Interviewer: Which surface of the target does this minibinder cover?

Designer: An exposed sheet edge and the side chains flanking it, on a DUF3859 domain-containing protein from Alteromonadales. The binder's third strand pairs with that edge, with its helix alongside. All structures and changes in binding here are computed, not measured.

Interviewer: The target sequence is MSKLRMFFEISSYGIYENWDEKSKSLPKIKTFTTNIPTQLEIEFGFILKAKKSKGKRLDWTIFHPDVPDESGETMPPFQGVVYVRNNDWEFYLGDTVWAPIHDKIGDWRMVIACDGKVIAQKTFSLLVEHGDSEIQFWKKEAIRAVLNH

The 66-residue starting binder is MIEVNVEIDKNSIMVTVESSESGFERVYILEYETDEEFREALDEVPEVIEEGIEEIKEKIKKRKNQ

Co-folded model of the target and the binder:
């Protein structure tokens, strides 16, 4: 038996319910899918479960479409580092669609690596919404005002 | 389809079990420092492959029942 048997798994992926910024809980999975409707504030990504790996450094990267910054230059991939906090640990890697939505359309490849080895990855296709979705977008604000009362 | 990949490095064996159709995956890292530990890690590869396959099948069933 090897001295240390780490494993990593994707426990859920796709569209998640709205995140409560005051909560320390992970977001709740809503729909298992890699096909994402490109809507403002839609939350998408995956949850990694890490076992027997406390203290390991995980490097994450999100390869997004050619999304410009405020100056109009294409932003580099989003990246960061997290450390596994305990031997039965979960981590959400995801993003939220922000305005304008047209430049978010395309493939979003999310990658987690440990010691240079990819231990989890998922590609999401952010899709163009057609027809009723655009009409519903214009009417949605009016309908929301009515439904809330 | 379930795909299995095994990579052997200086200090670890990495076993990846994934199902592209379901989107589930599991990656095992078996660390070793000595030749004896390497043989032990290598002997465990079939077990972690079987475990990974069964866990993915279980997650697929669980998702269907929700």
């Amino acid at each position: 038996m090897s001295k240390l048997r780490m494993f990593f798994e994707i426990s859920s992926y796709g569209i998640y319910e709205n995140w409560d910024e005051k909560s320390k809980s992970l977001p709740k999975i809503k729909t298992f899918t890699t096909n994402i409707p490109t809507q403002l504030e839609i939350e998408f990504g995956f949850i990694l479960k890490a076992k027997k790996s406390k203290g390991k450094r995980l490097d994450w990267t999100i390869f997004h479409p050619d999304v410009p910054d405020e100056s109009g230059e294409t932003m580099p991939p989003f990246q960061g580092v997290v450390y596994v906090r305990n031997n039965d640990w979960e981590f959400y890697l995801g993003d939220t669609v922000w305005a304008p939505i047209h430049d978010k359309i395309g493939d979003w490849r999310m990658v987690i690596a440990c010691d240079g080895k990819v231990i989890a990855q998922k590609t999401f296709s952010l899709l163009v919404e057609h027809g009723d979705s655009e009409i519903q977008f214009w009417k949605k604000e009016a309908i929301r005002a009515v439904l809330n009362h | 389809m379930i795909e299995v990949n095994v990579e052997i490095d200086k200090n670890s064996i990495m076993v990846t079990v994934e199902s592209s159709e379901s989107g589930f995956e599991r990656v095992y890292i078996l660390e070793y420092e000595t030749d004896e530990e390497f043989r032990e890690a290598l002997d465990e590869v079939p077990e972690v492959i079987e475990e990974g396959i069964e866990e993915i099948k279980e997650k697929i069933k669980k998702r269907k029942n929700q």

Each mutant is compared with the parent, the best design so far. Binder F24, on the pairing strand, rests against target F32. Is F24W predicted to bind better?

Designer: No, worse. Tryptophan adds target S11 and Y13, but binder E31 loses its backbone hydrogen bond to target L4, and binder K59 its packing against target E9. The larger ring may shift the binder.

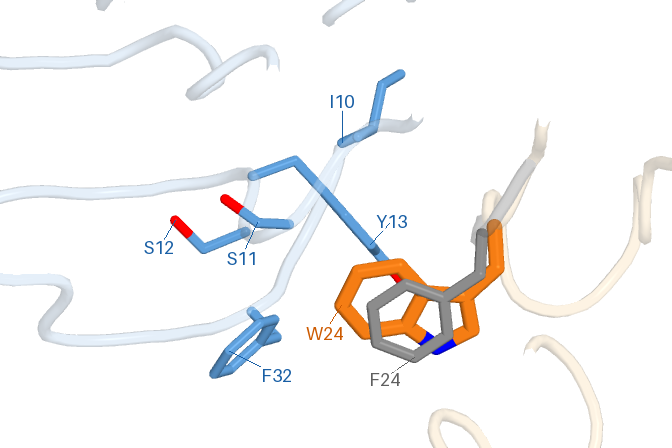
F24W near target S11, Y13 and F32, with the old side chain gray, the new one orange and target residues blue. In every panel, a dashed line is a polar contact in that particular model; the text follows the consensus of the predictions, so the two can differ.

Interviewer: E40, on the binder's helix, touches target M1. Does E40K send binding up, down or nowhere?

Designer: The prediction is flat. Lysine also touches M1, so charge seems unimportant here.

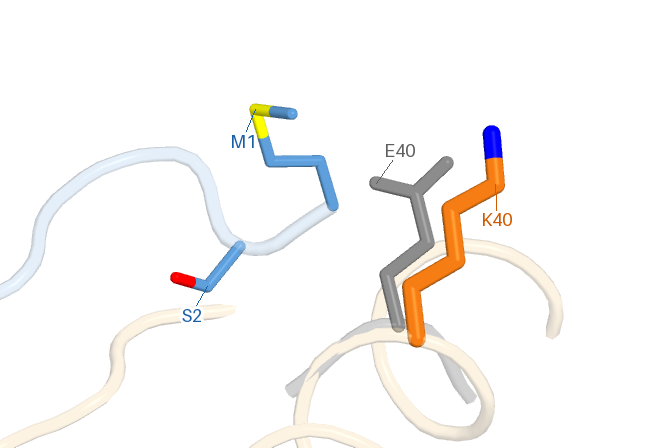
E40K beside target M1 and S2.

Interviewer: Binder L30, on the pairing strand, lies against target R5. Does L30S favour or disfavour binding?

Designer: Neither, as modelled. Serine only grazes R5 and the bond to target L4 goes, suggesting that both contacts are dispensable.

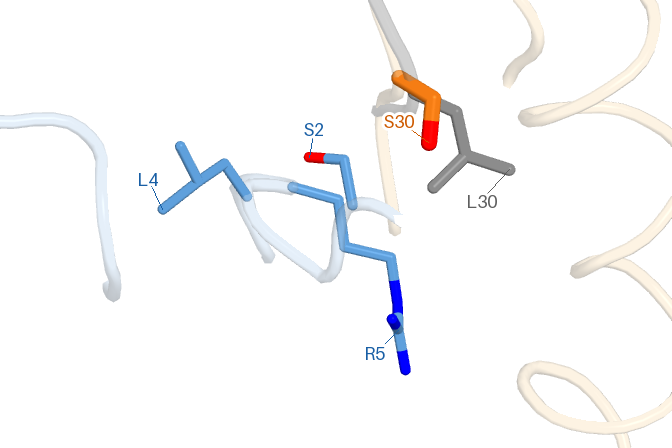
L30S with target L4 and R5.

Interviewer: The binder's loop residue S22 has a backbone hydrogen bond to target Y13. Is S22K an improvement?

Designer: No, it is predicted worse. That bond survives, while the bond to target L4 and binder K59's packing are lost. Nothing local explains the drop.

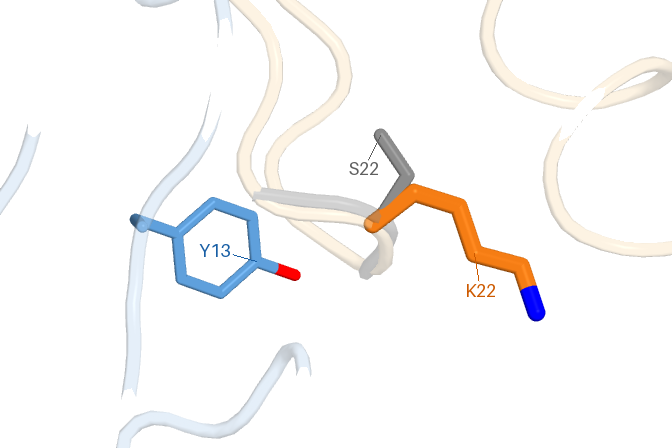
S22K beside target Y13.

Interviewer: Binder V27 pairs with the backbone of target F8 and touches target I119. Up, down or flat for V27I?

Designer: Predicted binding goes down. The contacts are unchanged, so perhaps the site has little room for another methyl group.

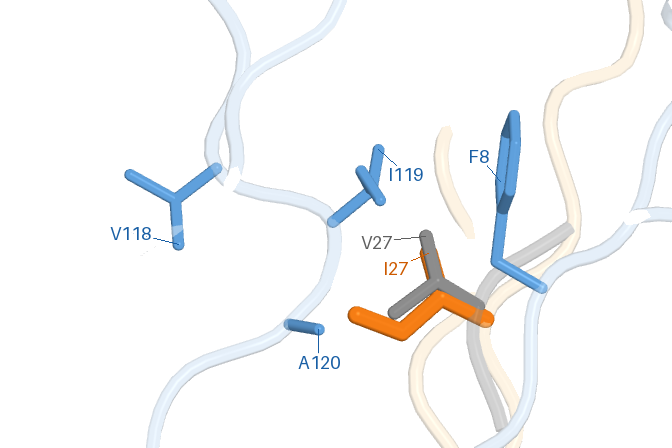
V27I near target F8 and I119.

Interviewer: Binder I29 pairs with target M6 and leans on its side chain, while binder E40 touches target M1. Does I29F with E40I favour binding?

Designer: It is expected to make little difference. The ring keeps M6 and reaches target F8, K117 and I119, but I40 has no lasting contact and the bond to target L4 goes. Gains and losses may cancel.

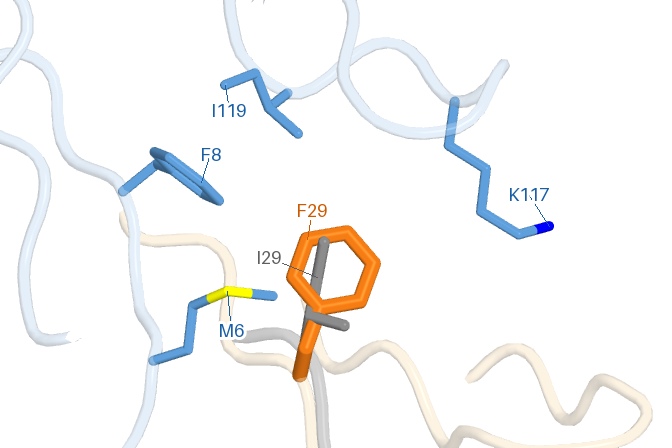
I29F among target M6, F8, K117 and I119.

Interviewer: S22Y with I29V alters the residues meeting target Y13 and M6. Is that a better binder?

Designer: No, it is predicted worse. Both keep their partners and V29 adds target F8, but the bond to target L4 and binder K59's packing disappear. The resemblance to S22K suggests a cost for replacing serine, though either mutation could be responsible.

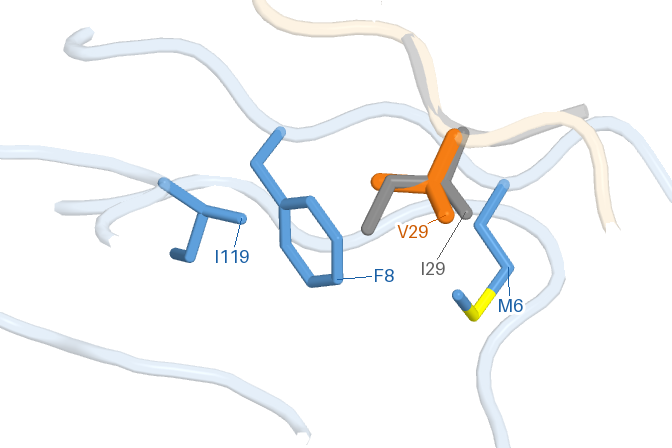
I29V with target M6, F8 and I119.

Interviewer: Binder L30 rests on target R5, and E44 on the helix forms a salt bridge with R5 and touches target M1. Which way does L30W with E44I move binding?

Designer: Down, by prediction. Tryptophan still meets R5, but isoleucine hardly does, and the bond to target L4 and binder K59's packing go again. Removing an acid beside arginine is a plausible cost, though it is not isolated.

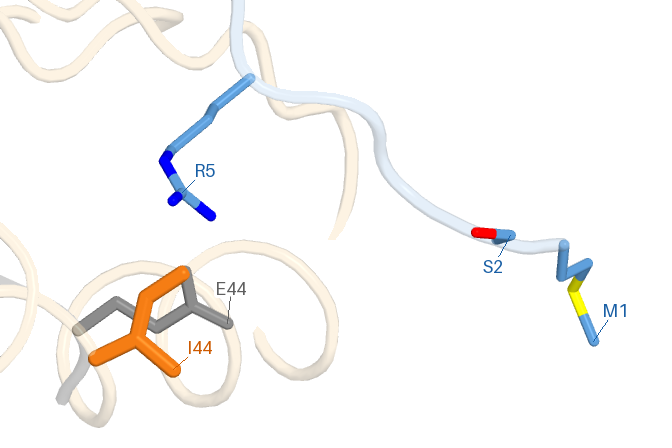
E44I near target M1, S2 and R5.

Interviewer: Back to binder I29, which contacts just target M6. Does I29L help or hinder?

Designer: It is predicted to help, and this mutant becomes the parent. Leucine keeps both M6 contacts and reaches target K117, although the bond to target L4 is lost. Branching farther from the backbone may fit it against the lysine's hydrocarbon stem. Phenylalanine also reaches K117, with no gain in its double mutant, so shape may matter more than reach.

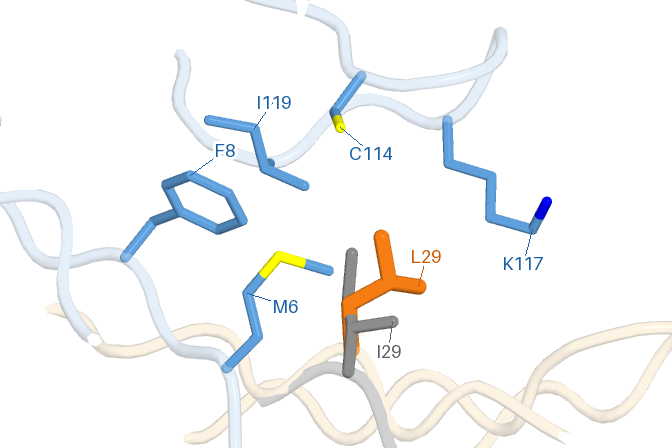
I29L among target M6, F8 and K117.

Interviewer: In this parent, E25 pairs with and lies against target I10, and hydrogen bonds to the backbone of target Q121. Binder E44 bridges to target R5. Is E25M with E44D better?

Designer: Yes, it is predicted better, and both mutations carry forward. Methionine keeps I10 and trades the Q121 bond for packing against target A120. Aspartate keeps the bridge and packs against R5, while binder L29 gains target F8. Methionine probably suits its nonpolar neighbours, and the shorter acid may fit more snugly, but neither can be credited alone.

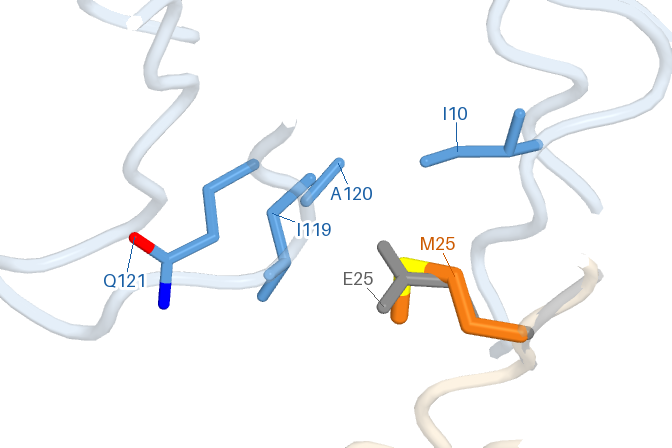
E25M beside target I10, A120 and Q121.

Interviewer: K59, on the binder's helix, forms a salt bridge with target E9. Up, down or flat for K59N?

Designer: Down, as computed. Asparagine only brushes target E9 and I10, and binder L29 loses target F8. A short, neutral side chain cannot make that bridge, which may contribute.

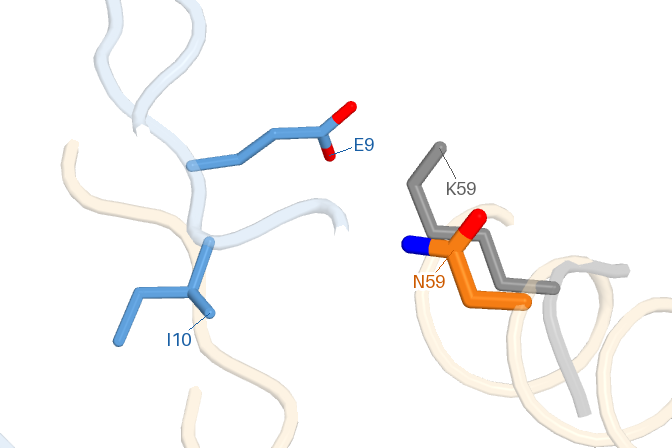
K59N with target E9 and I10.

Interviewer: Binder L29 now touches target M6, F8 and K117. Does the reversion L29I favour or disfavour binding?

Designer: It strongly disfavours predicted binding. Isoleucine holds only M6. Binder L30 regains target R5, but binder D44 loses its bridge and binder E31 its packing against M6. With the same atoms in both side chains, the branch point is the likely cause.

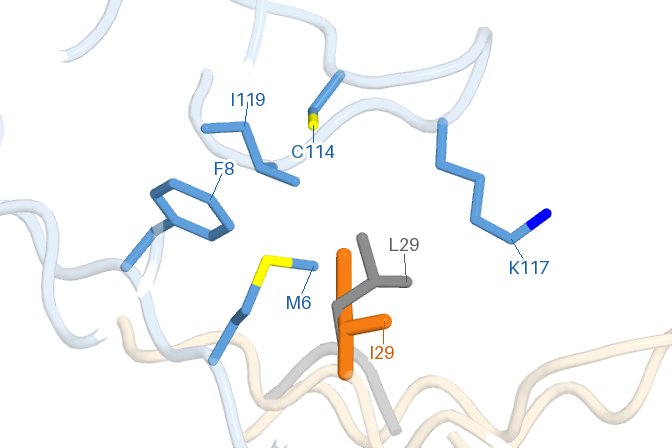
L29I among target M6, F8 and K117.

Interviewer: K62, on the binder's helix, has no stable target contact. Does K62E bind better?

Designer: No, it is predicted comparable. Glutamate finds no partner either, which probably explains the tolerance, although binder Y28 and L29 lose target R5 and F8, respectively.

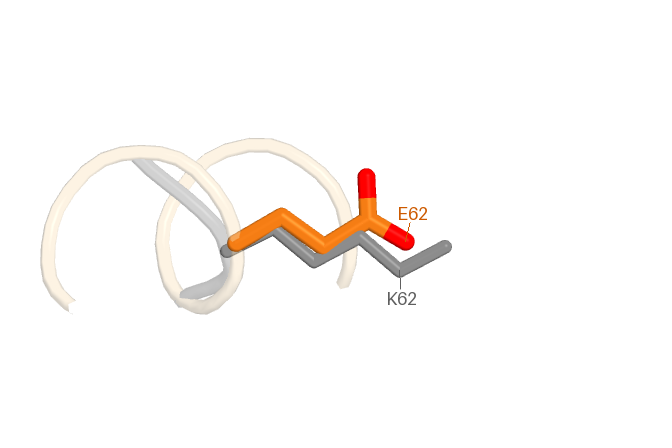
K62E, with no target residue close enough to draw.

Interviewer: Binder M25 pairs with target I10 and nestles against it and target A120. Where does M25Y take binding?

Designer: Down, in the prediction. Tyrosine adds packing against target I119 and hydrogen bonds to the target backbone at I119, A120 and Q121, but the I10 pairing breaks. Contacts shift elsewhere too, with binder E37 gaining a bridge to target K3 and binder E51 losing one to target R5. The ring may pry the strands apart.

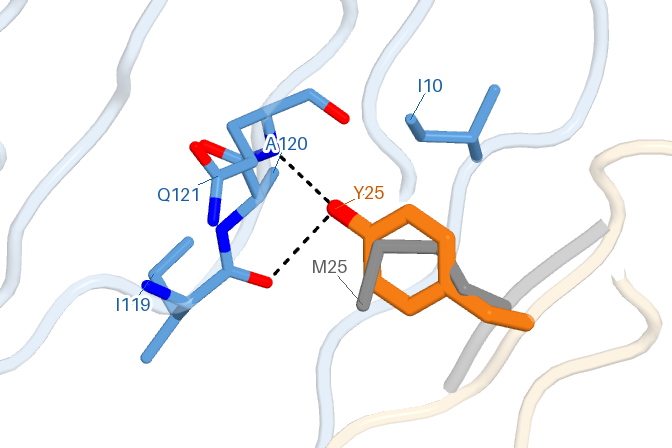
M25Y near target I10, I119, A120 and Q121.

Interviewer: On the binder's helix, K59 bridges to target E9 and R63 lies against target F32. Does K59N with R63M help or hinder?

Designer: Neither, as modelled. The bridge goes, methionine keeps F32, and binder L29 loses target F8. Binder G23 takes over S22's bond to target Y13, and binder F24 gains target S11 and Y13. Since K59N alone is predicted worse, R63M appears to compensate, perhaps through that rearrangement.

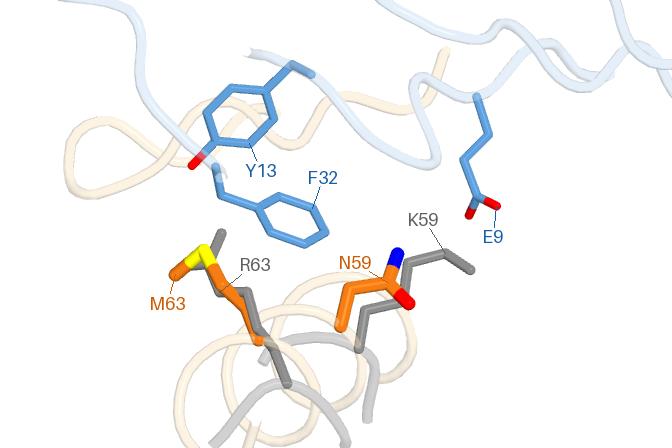
R63M and K59N with target E9, Y13 and F32.

Interviewer: On the same helix, K57 has no lasting target contact, while R63 meets target F32. Is K57R with R63M the better binder?

Designer: No, it is predicted comparable. R57 finds no partner and M63 retains F32. Binder F24 gains target Y13, and binder L30 replaces Y28 against target R5. Covering F32 apparently needs no charge.

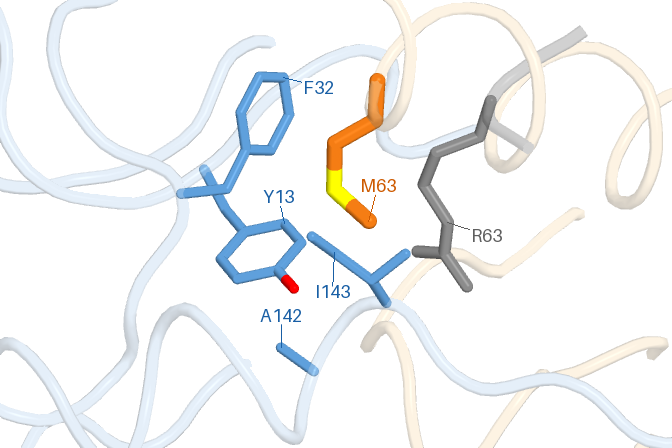
R63M near target Y13 and F32.

Interviewer: Which design is best overall?

Designer: The one carrying E25M, I29L and E44D. It is predicted to bind far better than the start, and its interface is modelled with confidence. Its sequence is MIEVNVEIDKNSIMVTVESSESGFMRVYLLEYETDEEFREALDDVPEVIEEGIEEIKEKIKKRKNQ

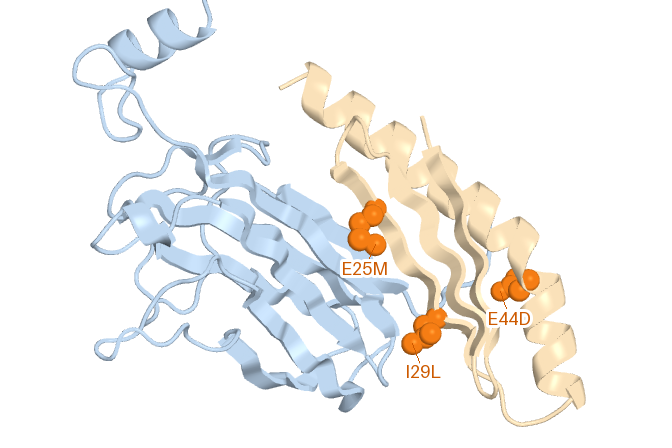
The final complex, with the target pale blue, the binder pale orange and the E25M, I29L and E44D side chains as orange spheres.

Interviewer: So what does this target want from a binder?

Designer: The predictions favour a strand whose positions 25, 27 and 29 pair with target I10, F8 and M6, carrying closely fitting nonpolar side chains. Leucine at 29 has the clearest support, valine beats isoleucine at 27, and methionine at 25 does well together with aspartate at 44.

Around that strand, the favoured design sets binder D44, E47 and E51 against target R5, and binder R26 and K59 against target E9. Binder F24 and a long side chain at 63 cover target F32.

The predictions discourage isoleucine at binder positions 27 and 29, bulky replacements at 22, 24 and 25, and giving up the bridges at 44 or 59 without compensation. Extra contacts need not improve predicted binding, especially when they cost the pairing with target I10.